Designing a minibinder for adenosylmethionine decarboxylase

An exposed beta strand poses a double chemical problem: its backbone needs hydrogen-bond partners, while its greasy, aromatic and charged side chains each need suitable neighbors. Such a strand runs through this site on adenosylmethionine decarboxylase from Planctomycetales.

Target sequence: MERGKHLLIDCRNVSRDVCLNDAAMLDAMARGAKKAGANVISQVRYHFGHNSPPGFTAVVVLDESHCSAHCYADLGMIALDVFTCGSTDPNDVLAYIREEIDLGDVFIRQVPRFVDGVELERDWETPVANLT

Starting binder, 84 residues: SEAAEAAAEVAEQEAEALEQGLPVLVVSVNEPDNGEPDPVFQQVDGPEAAAIFSTIADIEAETEGNPSLYRRRLRELLRRLRSQ

Predicted structure:
């Protein structure tokens, strides 16, 4: 039996402003998790400096779970990660985030965790249609 | 309010650091029951940020399944960062 659900979300064509606004992304991630029924424990954002490509990392620590974003402003790309346990559905978290943040063109892989013999790479070939 | 003042102070410090091209780390601990975050601004370079992330990861691993202990350990870390 799986013990959690993991969404791996690749976002493309994201505006530069979104990829530089770590505060707004972190707030949307935390709010989205709360609305989906998760308990937010801590929030972290790290905005890159001049010696790095512009962007940020944001992480929300949930009770036995997490949500993270890595944003690359020059590429218009976000690597968004939503892992939830129990009754919280990571698709709900994503839907709430998208109410506040324009994630551009979204490609999603949902991976069950702690199941025998599952290979993640076999799901890379086909973009998932818009879930909302 | 105190939360609004803390957030405004962090935003002001962040804006100054970013104008100078310096990286910015903000870490918050949320009060129980989805309470308000208490942010701590830290102006750090990349290696310093990596060390802080590693420490936070260690705290998370050591306190797995115990949010109260995780919060306490993280607050201790943030208190040390504020003093230096």
């Amino acid at each position: 039996m799986e013990r959690g659900k993991h969404l791996l979300i690749d976002c493309r064509n994201v505006s530069r402003d979104v990829c530089l606004n770590d505060a707004a992304m972190l707030d949307a991630m935390a709010r989205g998790a709360k609305k989906a029924g998760a308990n937010v424990i801590s929030q972290v954002r790290y905005h890159f400096g001049h010696n790095s490509p512009p962007g940020f990392t944001a992480v929300v620590v949930l009770d036995e779970s997490h949500c993270s974003a890595h944003c690359y402003a020059d590429l218009g790309m976000i690597a968004l990660d939503v892992f939830t346990c129990g009754s919280t559905d990571p698709n709900d978290v994503l839907a709430y985030i998208r109410e506040e943040i324009d994630l551009g063109d979204v490609f999603i892989r949902q991976v069950p965790r702690f199941v025998d013999g599952v290979e993640l790479e076999r799901d890379w070939e086909t973009p998932v249609a818009n879930l909302t | 309010s105190e939360a609004a003042e803390a957030a405004a102070e962090v935003a002001e410090q962040e804006a100054e650091a970013l104008e100078q091209g310096l990286p910015v780390l903000v870490v918050s601990v949320n009060e129980p029951d989805n309470g308000e975050p208490d942010p701590v601004f830290q102006q750090v370079d990349g290696p310093e940020a990596a060390a802080i992330f590693s420490t936070i990861a260690d705290i998370e691993a050591e306190t797995e399944g115990n949010p109260s202990l995780y919060r306490r350990r993280l607050r201790e870390l943030l208190r040390r960062l504020r003093s230096q």

All structures and effects here are computed predictions, with no binding measured. Each trial alters the parent sequence, meaning the best binder so far, and its changes are kept only where stated.

1. Problem: What comes of changing binder Leu22 to Pro and Ala49 to Leu? Solution: The pair is predicted to impair binding severely. In the parent sequence, loop residue Leu22 grazes target Gly49, and Ala49 in helix 2 rests against target Tyr46. The variant cannot be placed reliably. Leucine may crowd the tyrosine, or proline may distort the loop.

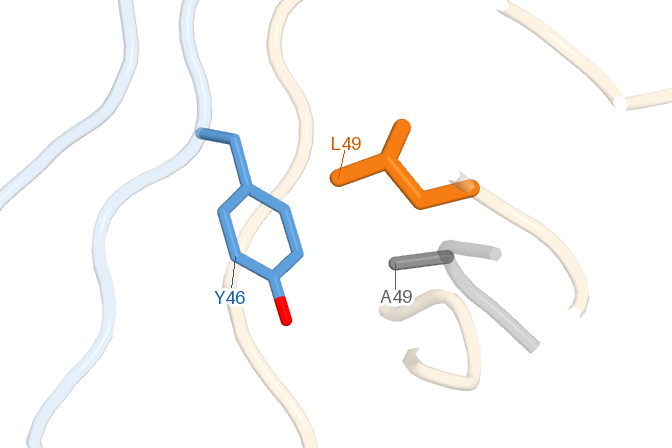
Ala49 to Leu beside target Tyr46, with the old side chain gray, the new one orange and the target blue. In every panel, a dashed line is a polar contact in that particular model; the text counts only contacts that most of the models share.

2. Problem: How does binder Phe53 to Leu, in helix 2, fare? Solution: Predicted binding is essentially unchanged. Phenylalanine lies against target Val44 and Tyr46, whereas leucine only brushes that valine. The aromatic ring therefore seems dispensable, although the parent sequence keeps it.

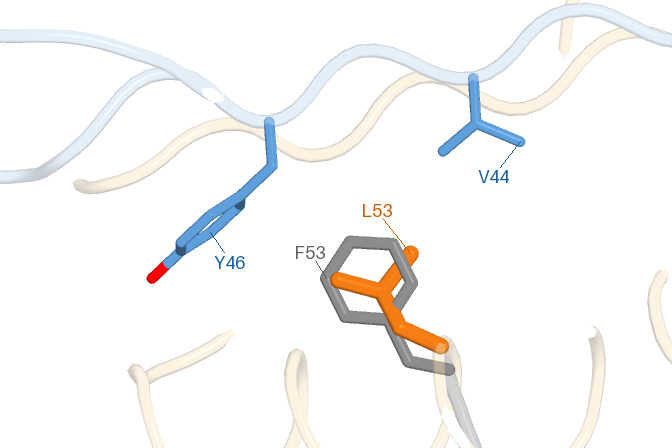
Phe53 to Leu near target Val44 and Tyr46.

3. Problem: What follows from binder Val26 to Trp with Asn34 to Leu? Solution: Together they are computed to be unfavorable. Val26 in strand 1 pairs its backbone with target Arg45, while loop residue Asn34 touches target Lys34 and hydrogen-bonds to target Ala38, Asn39 and Val40. No dependable complex emerges, perhaps because tryptophan is too bulky or leucine lacks the bonding amide.

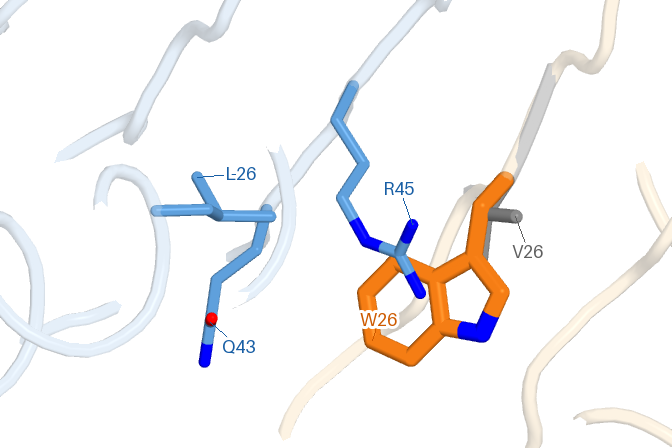
Val26 to Trp with target Leu26, Gln43 and Arg45.

4. Problem: What about binder Ala49 to Met plus Leu74 to Ala? Solution: This is predicted to impair binding. Ala49 originally meets target Tyr46, and Leu74 in helix 3 skims target Ser42. Their new contacts are uncertain. Methionine may need too much room, or trimming the leucine may loosen the binder's fold.

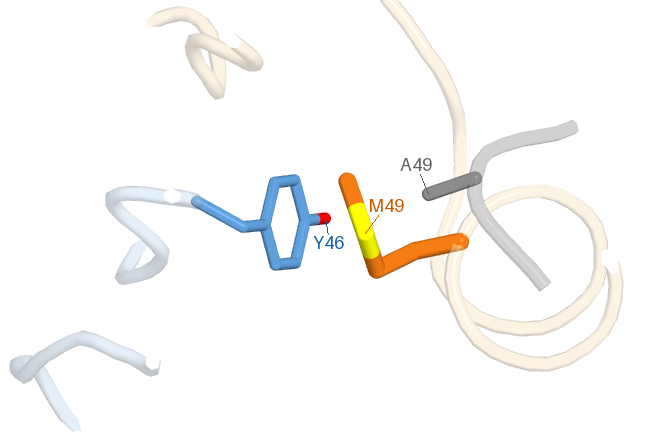
Ala49 to Met next to target Tyr46.

5. Problem: What does the binder loop change Asn30 to Leu do? Solution: It is computed to be roughly neutral and is not kept. Leucine retains contact with target Val40, Ile41 and Gln43, including the backbone bond to Ile41, and adds target Ser42. The extra packing may offset the loss of hydrogen bonds to target Gln43 and, from binder Asn34, to target Asn39.

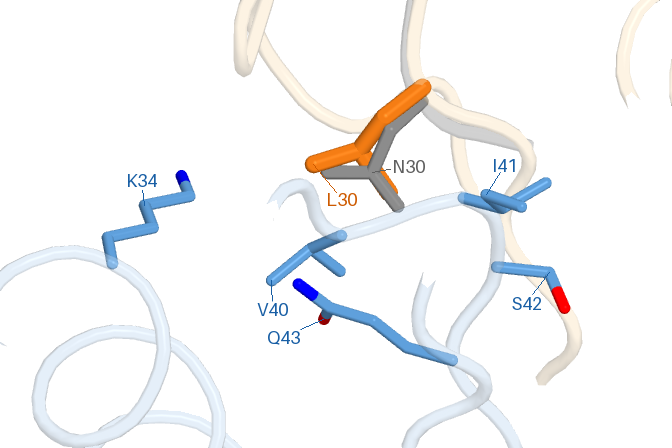
Asn30 to Leu among target Val40, Ile41, Ser42 and Gln43.

6. Problem: How does the binder respond to Glu14 to Tyr and Asn34 to Glu? Solution: The computed effect is strongly unfavorable. Glu14 in helix 1 forms a salt bridge with target Arg45, and Asn34 bonds to the backbone of target Ala38 and Val40. The variant has no trustworthy placement, plausibly because tyrosine lacks the charge and glutamate's side chain cannot donate hydrogen bonds.

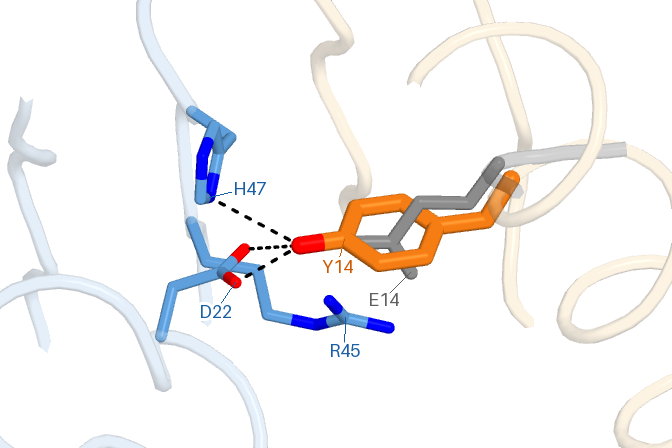
Glu14 to Tyr near target Asp22, Arg45 and His47.

7. Problem: What if binder Glu14 to Asp accompanies Asn30 to Leu? Solution: The combination is predicted to impair binding greatly. Neither the salt bridge to target Arg45 nor the backbone bond to target Ile41 can be confirmed in the uncertain complex. Since Leu30 alone is neutral, suspicion falls on aspartate, which keeps the charge but has a shorter reach.

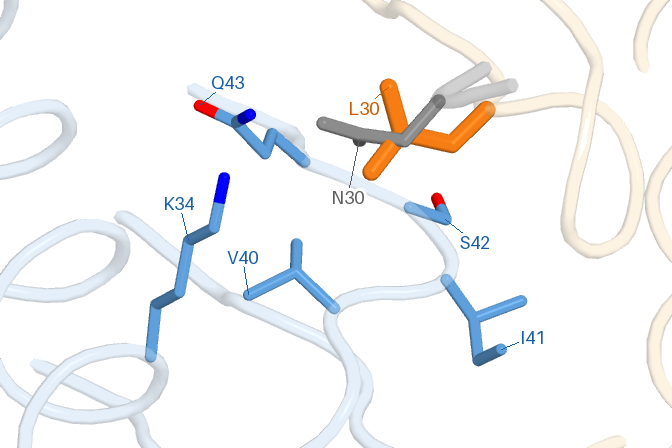
Asn30 to Leu beside target Lys34 and Val40 through Gln43.

8. Problem: What is the effect of binder Val26 to Glu with Pro37 to Asp? Solution: They are computed to be highly unfavorable. Val26 lies against target Arg45, and loop residue Pro37 lightly meets target Gln43. Despite the nearby arginine, the more acidic variant finds no clear fit. Losing valine's preference for strands may contribute.

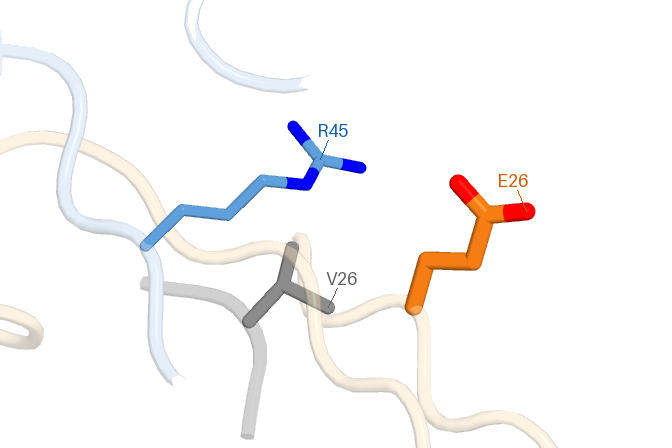
Val26 to Glu by target Arg45, with the variant overlaid on the parent's pose.

9. Problem: Where do binder Asn30 to Val and Phe53 to Met lead? Solution: They are predicted to improve binding, and both enter the parent sequence. Val30 keeps the packing against target Val40, Ile41 and Gln43 and the backbone bond to Ile41. Met53 covers target Val44 and Tyr46, as phenylalanine does. Hydrogen bonds disappear between binder position 30 and target Gln43, and between binder Asn34 and target Ala38 and Asn39, so the contacts do not explain the gain.

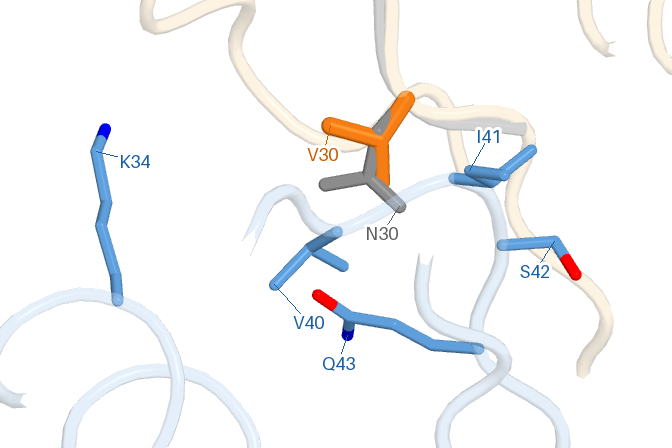
Asn30 to Val among target Val40, Ile41, Ser42 and Gln43.

10. Problem: What happens with binder Pro23 to Lys and Ala49 to Leu? Solution: A large impairment of binding is predicted. Loop residue Pro23 nestles against target Tyr46 and Gly49, and binder Ala49 meets the same tyrosine. The new arrangement is unresolved. Larger side chains may disturb a close fit around that ring.

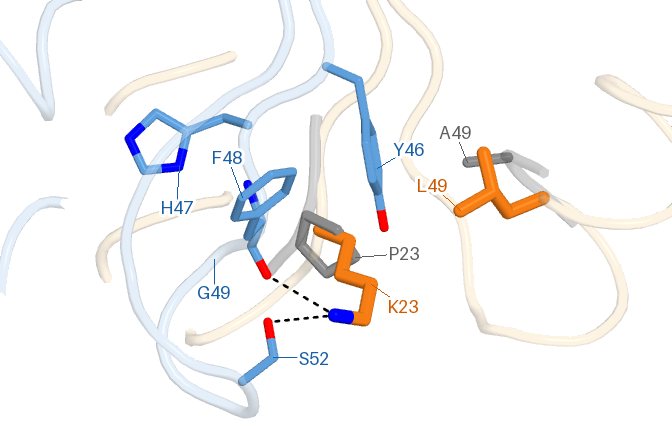
Pro23 to Lys and Ala49 to Leu around target Tyr46 through Gly49.

11. Problem: How does binder Asn34 to Trp fare alone? Solution: It is computed to be very unfavorable. Asparagine sits against target Lys34, but tryptophan makes no lasting contact with the target. This loop position appears better suited to a small polar group than to a large ring.

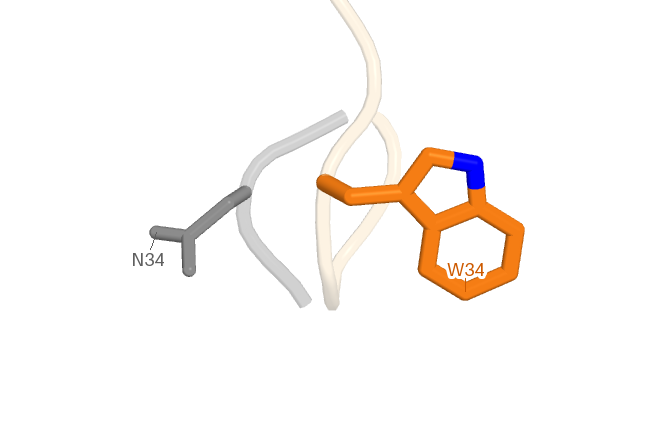
Asn34 to Trp, with the old binder overlaid on the new pose.

12. Problem: What results from binder Glu14 to Gln with Leu22 to Met? Solution: The pair is predicted to impair binding sharply. Glutamine hydrogen-bonds to target Asp22 and Arg45, removing a like-charge encounter with the first but also the salt bridge with the second. Binder position 22 now grazes target His50 instead of Gly49, and binder Pro37 settles against target Gln43. The lost bridge may outweigh these additions, though methionine could share the blame.

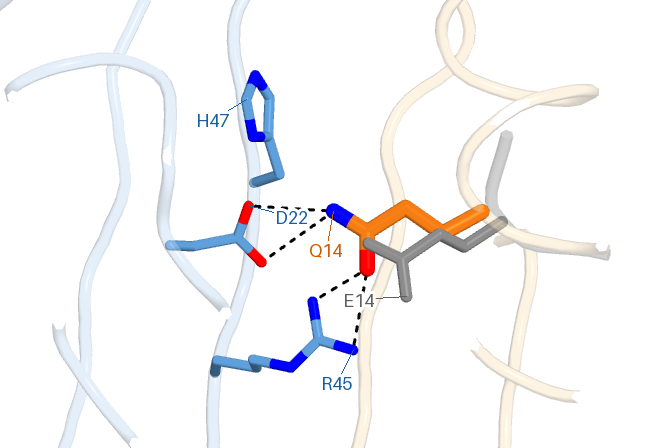
Glu14 to Gln with target Asp22, Arg45 and His47.

13. Problem: What about binder Val30 to Leu plus Ala49 to Ile? Solution: These changes are computed to be strongly unfavorable. Val30 pairs with target Ile41 and Ala49 adjoins target Tyr46, but the variant cannot be positioned with confidence. Leu30 is tolerated in the starting binder, which hints at crowding by isoleucine.

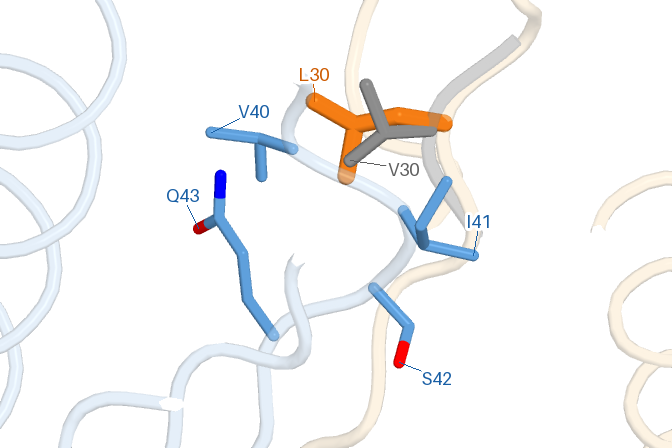
Val30 to Leu alongside target Val40 through Gln43.

14. Problem: What do binder Met53 to Asn and Tyr70 to Arg bring? Solution: They are predicted to impair binding heavily. Met53 covers target Val44 and Tyr46, while Tyr70 in helix 3 leans on target Ile41 and hydrogen-bonds to target Ser42. No reliable geometry remains, possibly because such polar replacements suit these largely greasy patches poorly.

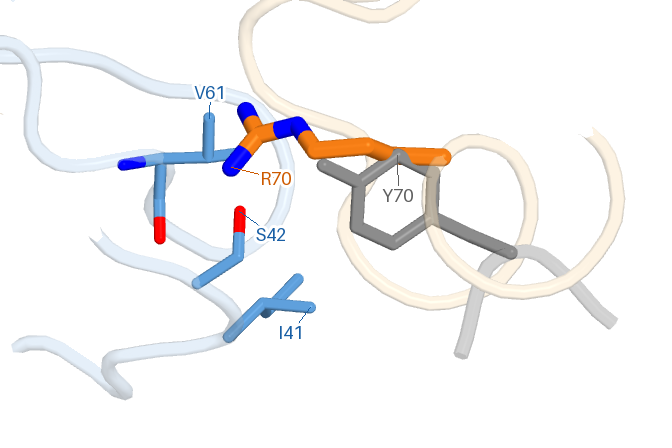
Tyr70 to Arg near target Ile41, Ser42 and Val61, with the variant overlaid on the parent's pose.

15. Problem: How do binder Glu14 to His and Leu74 to Arg turn out? Solution: The computed result is highly unfavorable. Histidine gives up the negative charge facing target Arg45, and arginine replaces a leucine that skims target Ser42. The new contacts are uncertain, but losing the salt bridge is again a plausible cause.

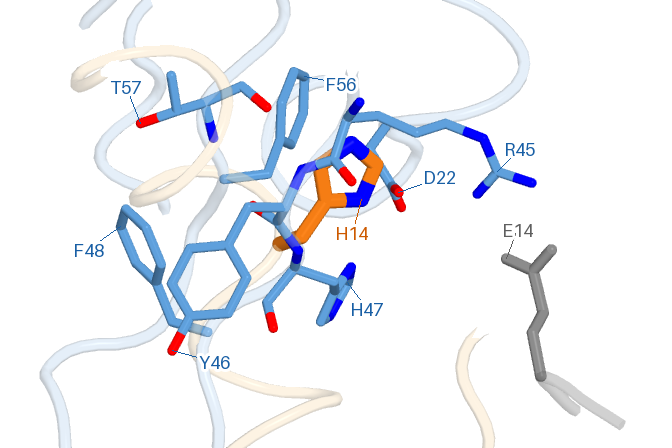
Glu14 to His near target Asp22, Arg45 and His47, with the variant overlaid on the parent's pose.

16. Problem: What follows from binder Glu60 to His with Glu64 to Ile? Solution: They are predicted to improve binding greatly, and both join the parent sequence. In helix 2, Glu60 only brushes target Val61, whereas His60 lies against target Val61 and Ser65 and bonds to the backbone of target Leu62 and Asp63. Binder loop position 64, previously without a steady partner, now meets target Glu64. Binder Val30 also reaches target Ser42, and the backbone of binder Val44 bonds to target Tyr46. Removing negative charge beside an acidic loop probably helps, alongside the closer fit.

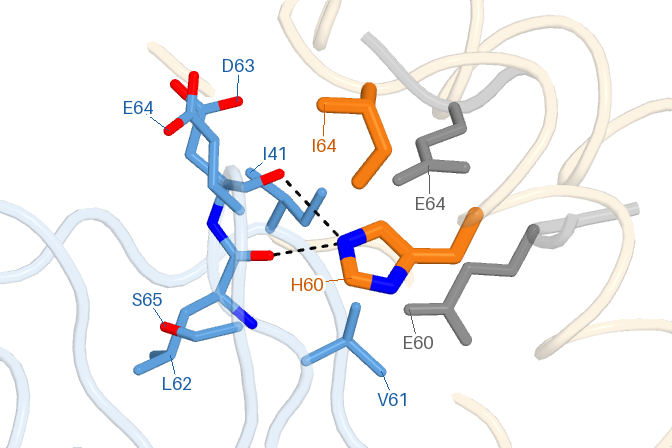
Glu60 to His and Glu64 to Ile facing target Ile41 and Val61 through Ser65.

17. Problem: What comes of binder Gly21 to Leu and Leu74 to Thr? Solution: The pair is computed to be very unfavorable. Loop residue Gly21 pairs its backbone with target His50, while leucine merely grazes target Gly49 and His50. Thr74 loses the faint contact with target Ser42. Glycine may permit a turn that leucine cannot easily adopt.

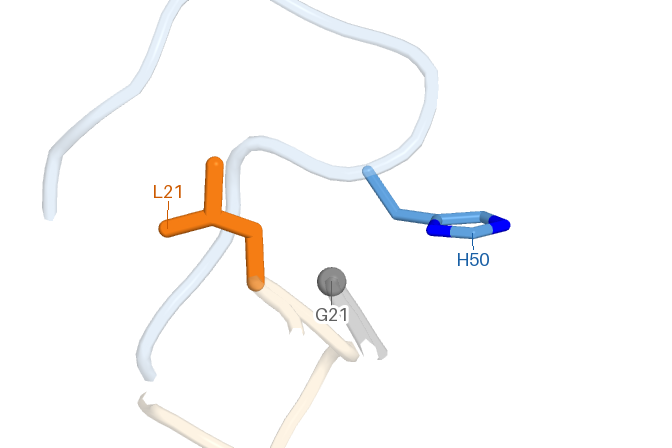
Gly21 to Leu next to target His50.

18. Problem: What does the binder loop change Val44 to Ala do? Solution: It is predicted to improve binding and is carried forward. The backbone bond to target Tyr46 gives way to a light touch. Elsewhere, binder Asn34 meets target Lys34, and binder Asp33 meets target Asn39 while approaching the like-charged target Asp63. The benefit may therefore come indirectly, from a resettled loop.

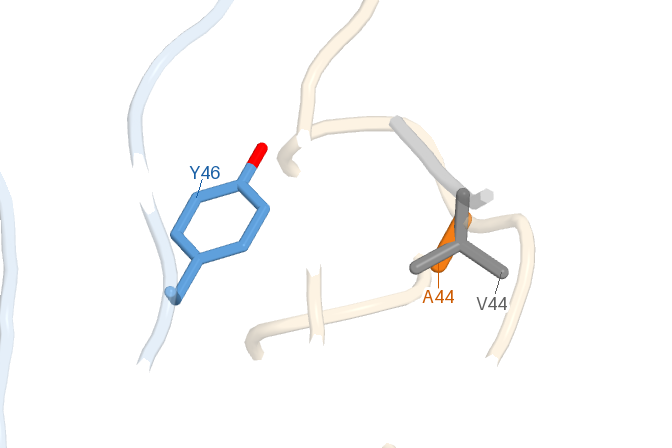
Binder Val44 to Ala beside target Tyr46.

19. Problem: How does binder Arg71 to Tyr, in helix 3, fare? Solution: It is predicted to impair binding severely. Arginine rests against target Ile41, perhaps through its flexible hydrocarbon stem, whereas tyrosine finds no steady partner. Binder Asp33 and Asn34 also lose their respective contacts with target Asn39 and Lys34, suggesting that the disturbance spreads.

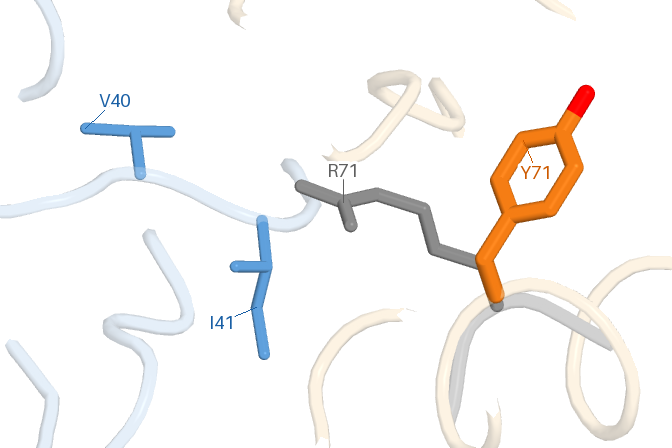
Arg71 to Tyr near target Val40 and Ile41.

The best design combines Asn30 to Val, Val44 to Ala, Phe53 to Met, Glu60 to His and Glu64 to Ile. Its interface is modelled with confidence, and its predicted binding is far better than the starting binder's.

Final sequence: SEAAEAAAEVAEQEAEALEQGLPVLVVSVVEPDNGEPDPVFQQADGPEAAAIMSTIADIHAETIGNPSLYRRRLRELLRRLRSQ

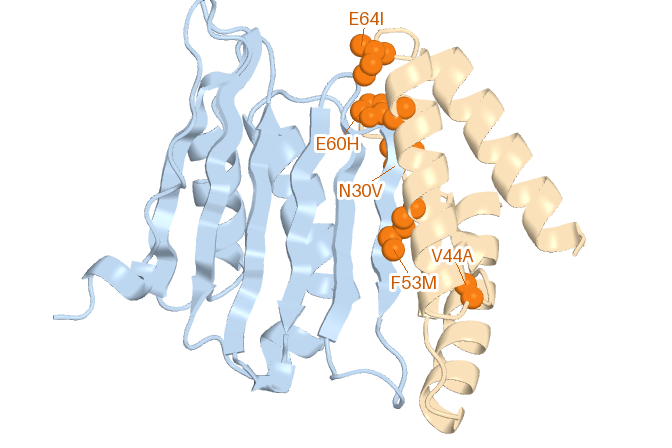
The final complex, with the target pale blue, the binder pale orange and side chains that differ from the start as orange spheres.

The predictions favor a binder that pairs backbones with the target strand: binder Val24, Val26, Ser28 and Val30 meet target His47, Arg45, Gln43 and Ile41, and binder Gly21 extends the pairing to target His50. Nonpolar side chains surround target Tyr46, namely binder Pro23, Leu25, Met53 and a small Ala49, while binder Tyr70 and Arg71 cover target Ile41.

Around this core, the predictions favor glutamate at binder position 14 for target Arg45, asparagine at binder 34, alanine at binder 44, and histidine with isoleucine at binder 60 and 64, in place of acids facing the target's acidic loop. They disfavor tryptophan at binder 34 and tyrosine at binder 71. Enlarging binder Gly21 or Ala49, replacing its Glu14 or Val26, and making its positions 53 and 70 more polar also look risky, although that evidence comes entirely from paired changes.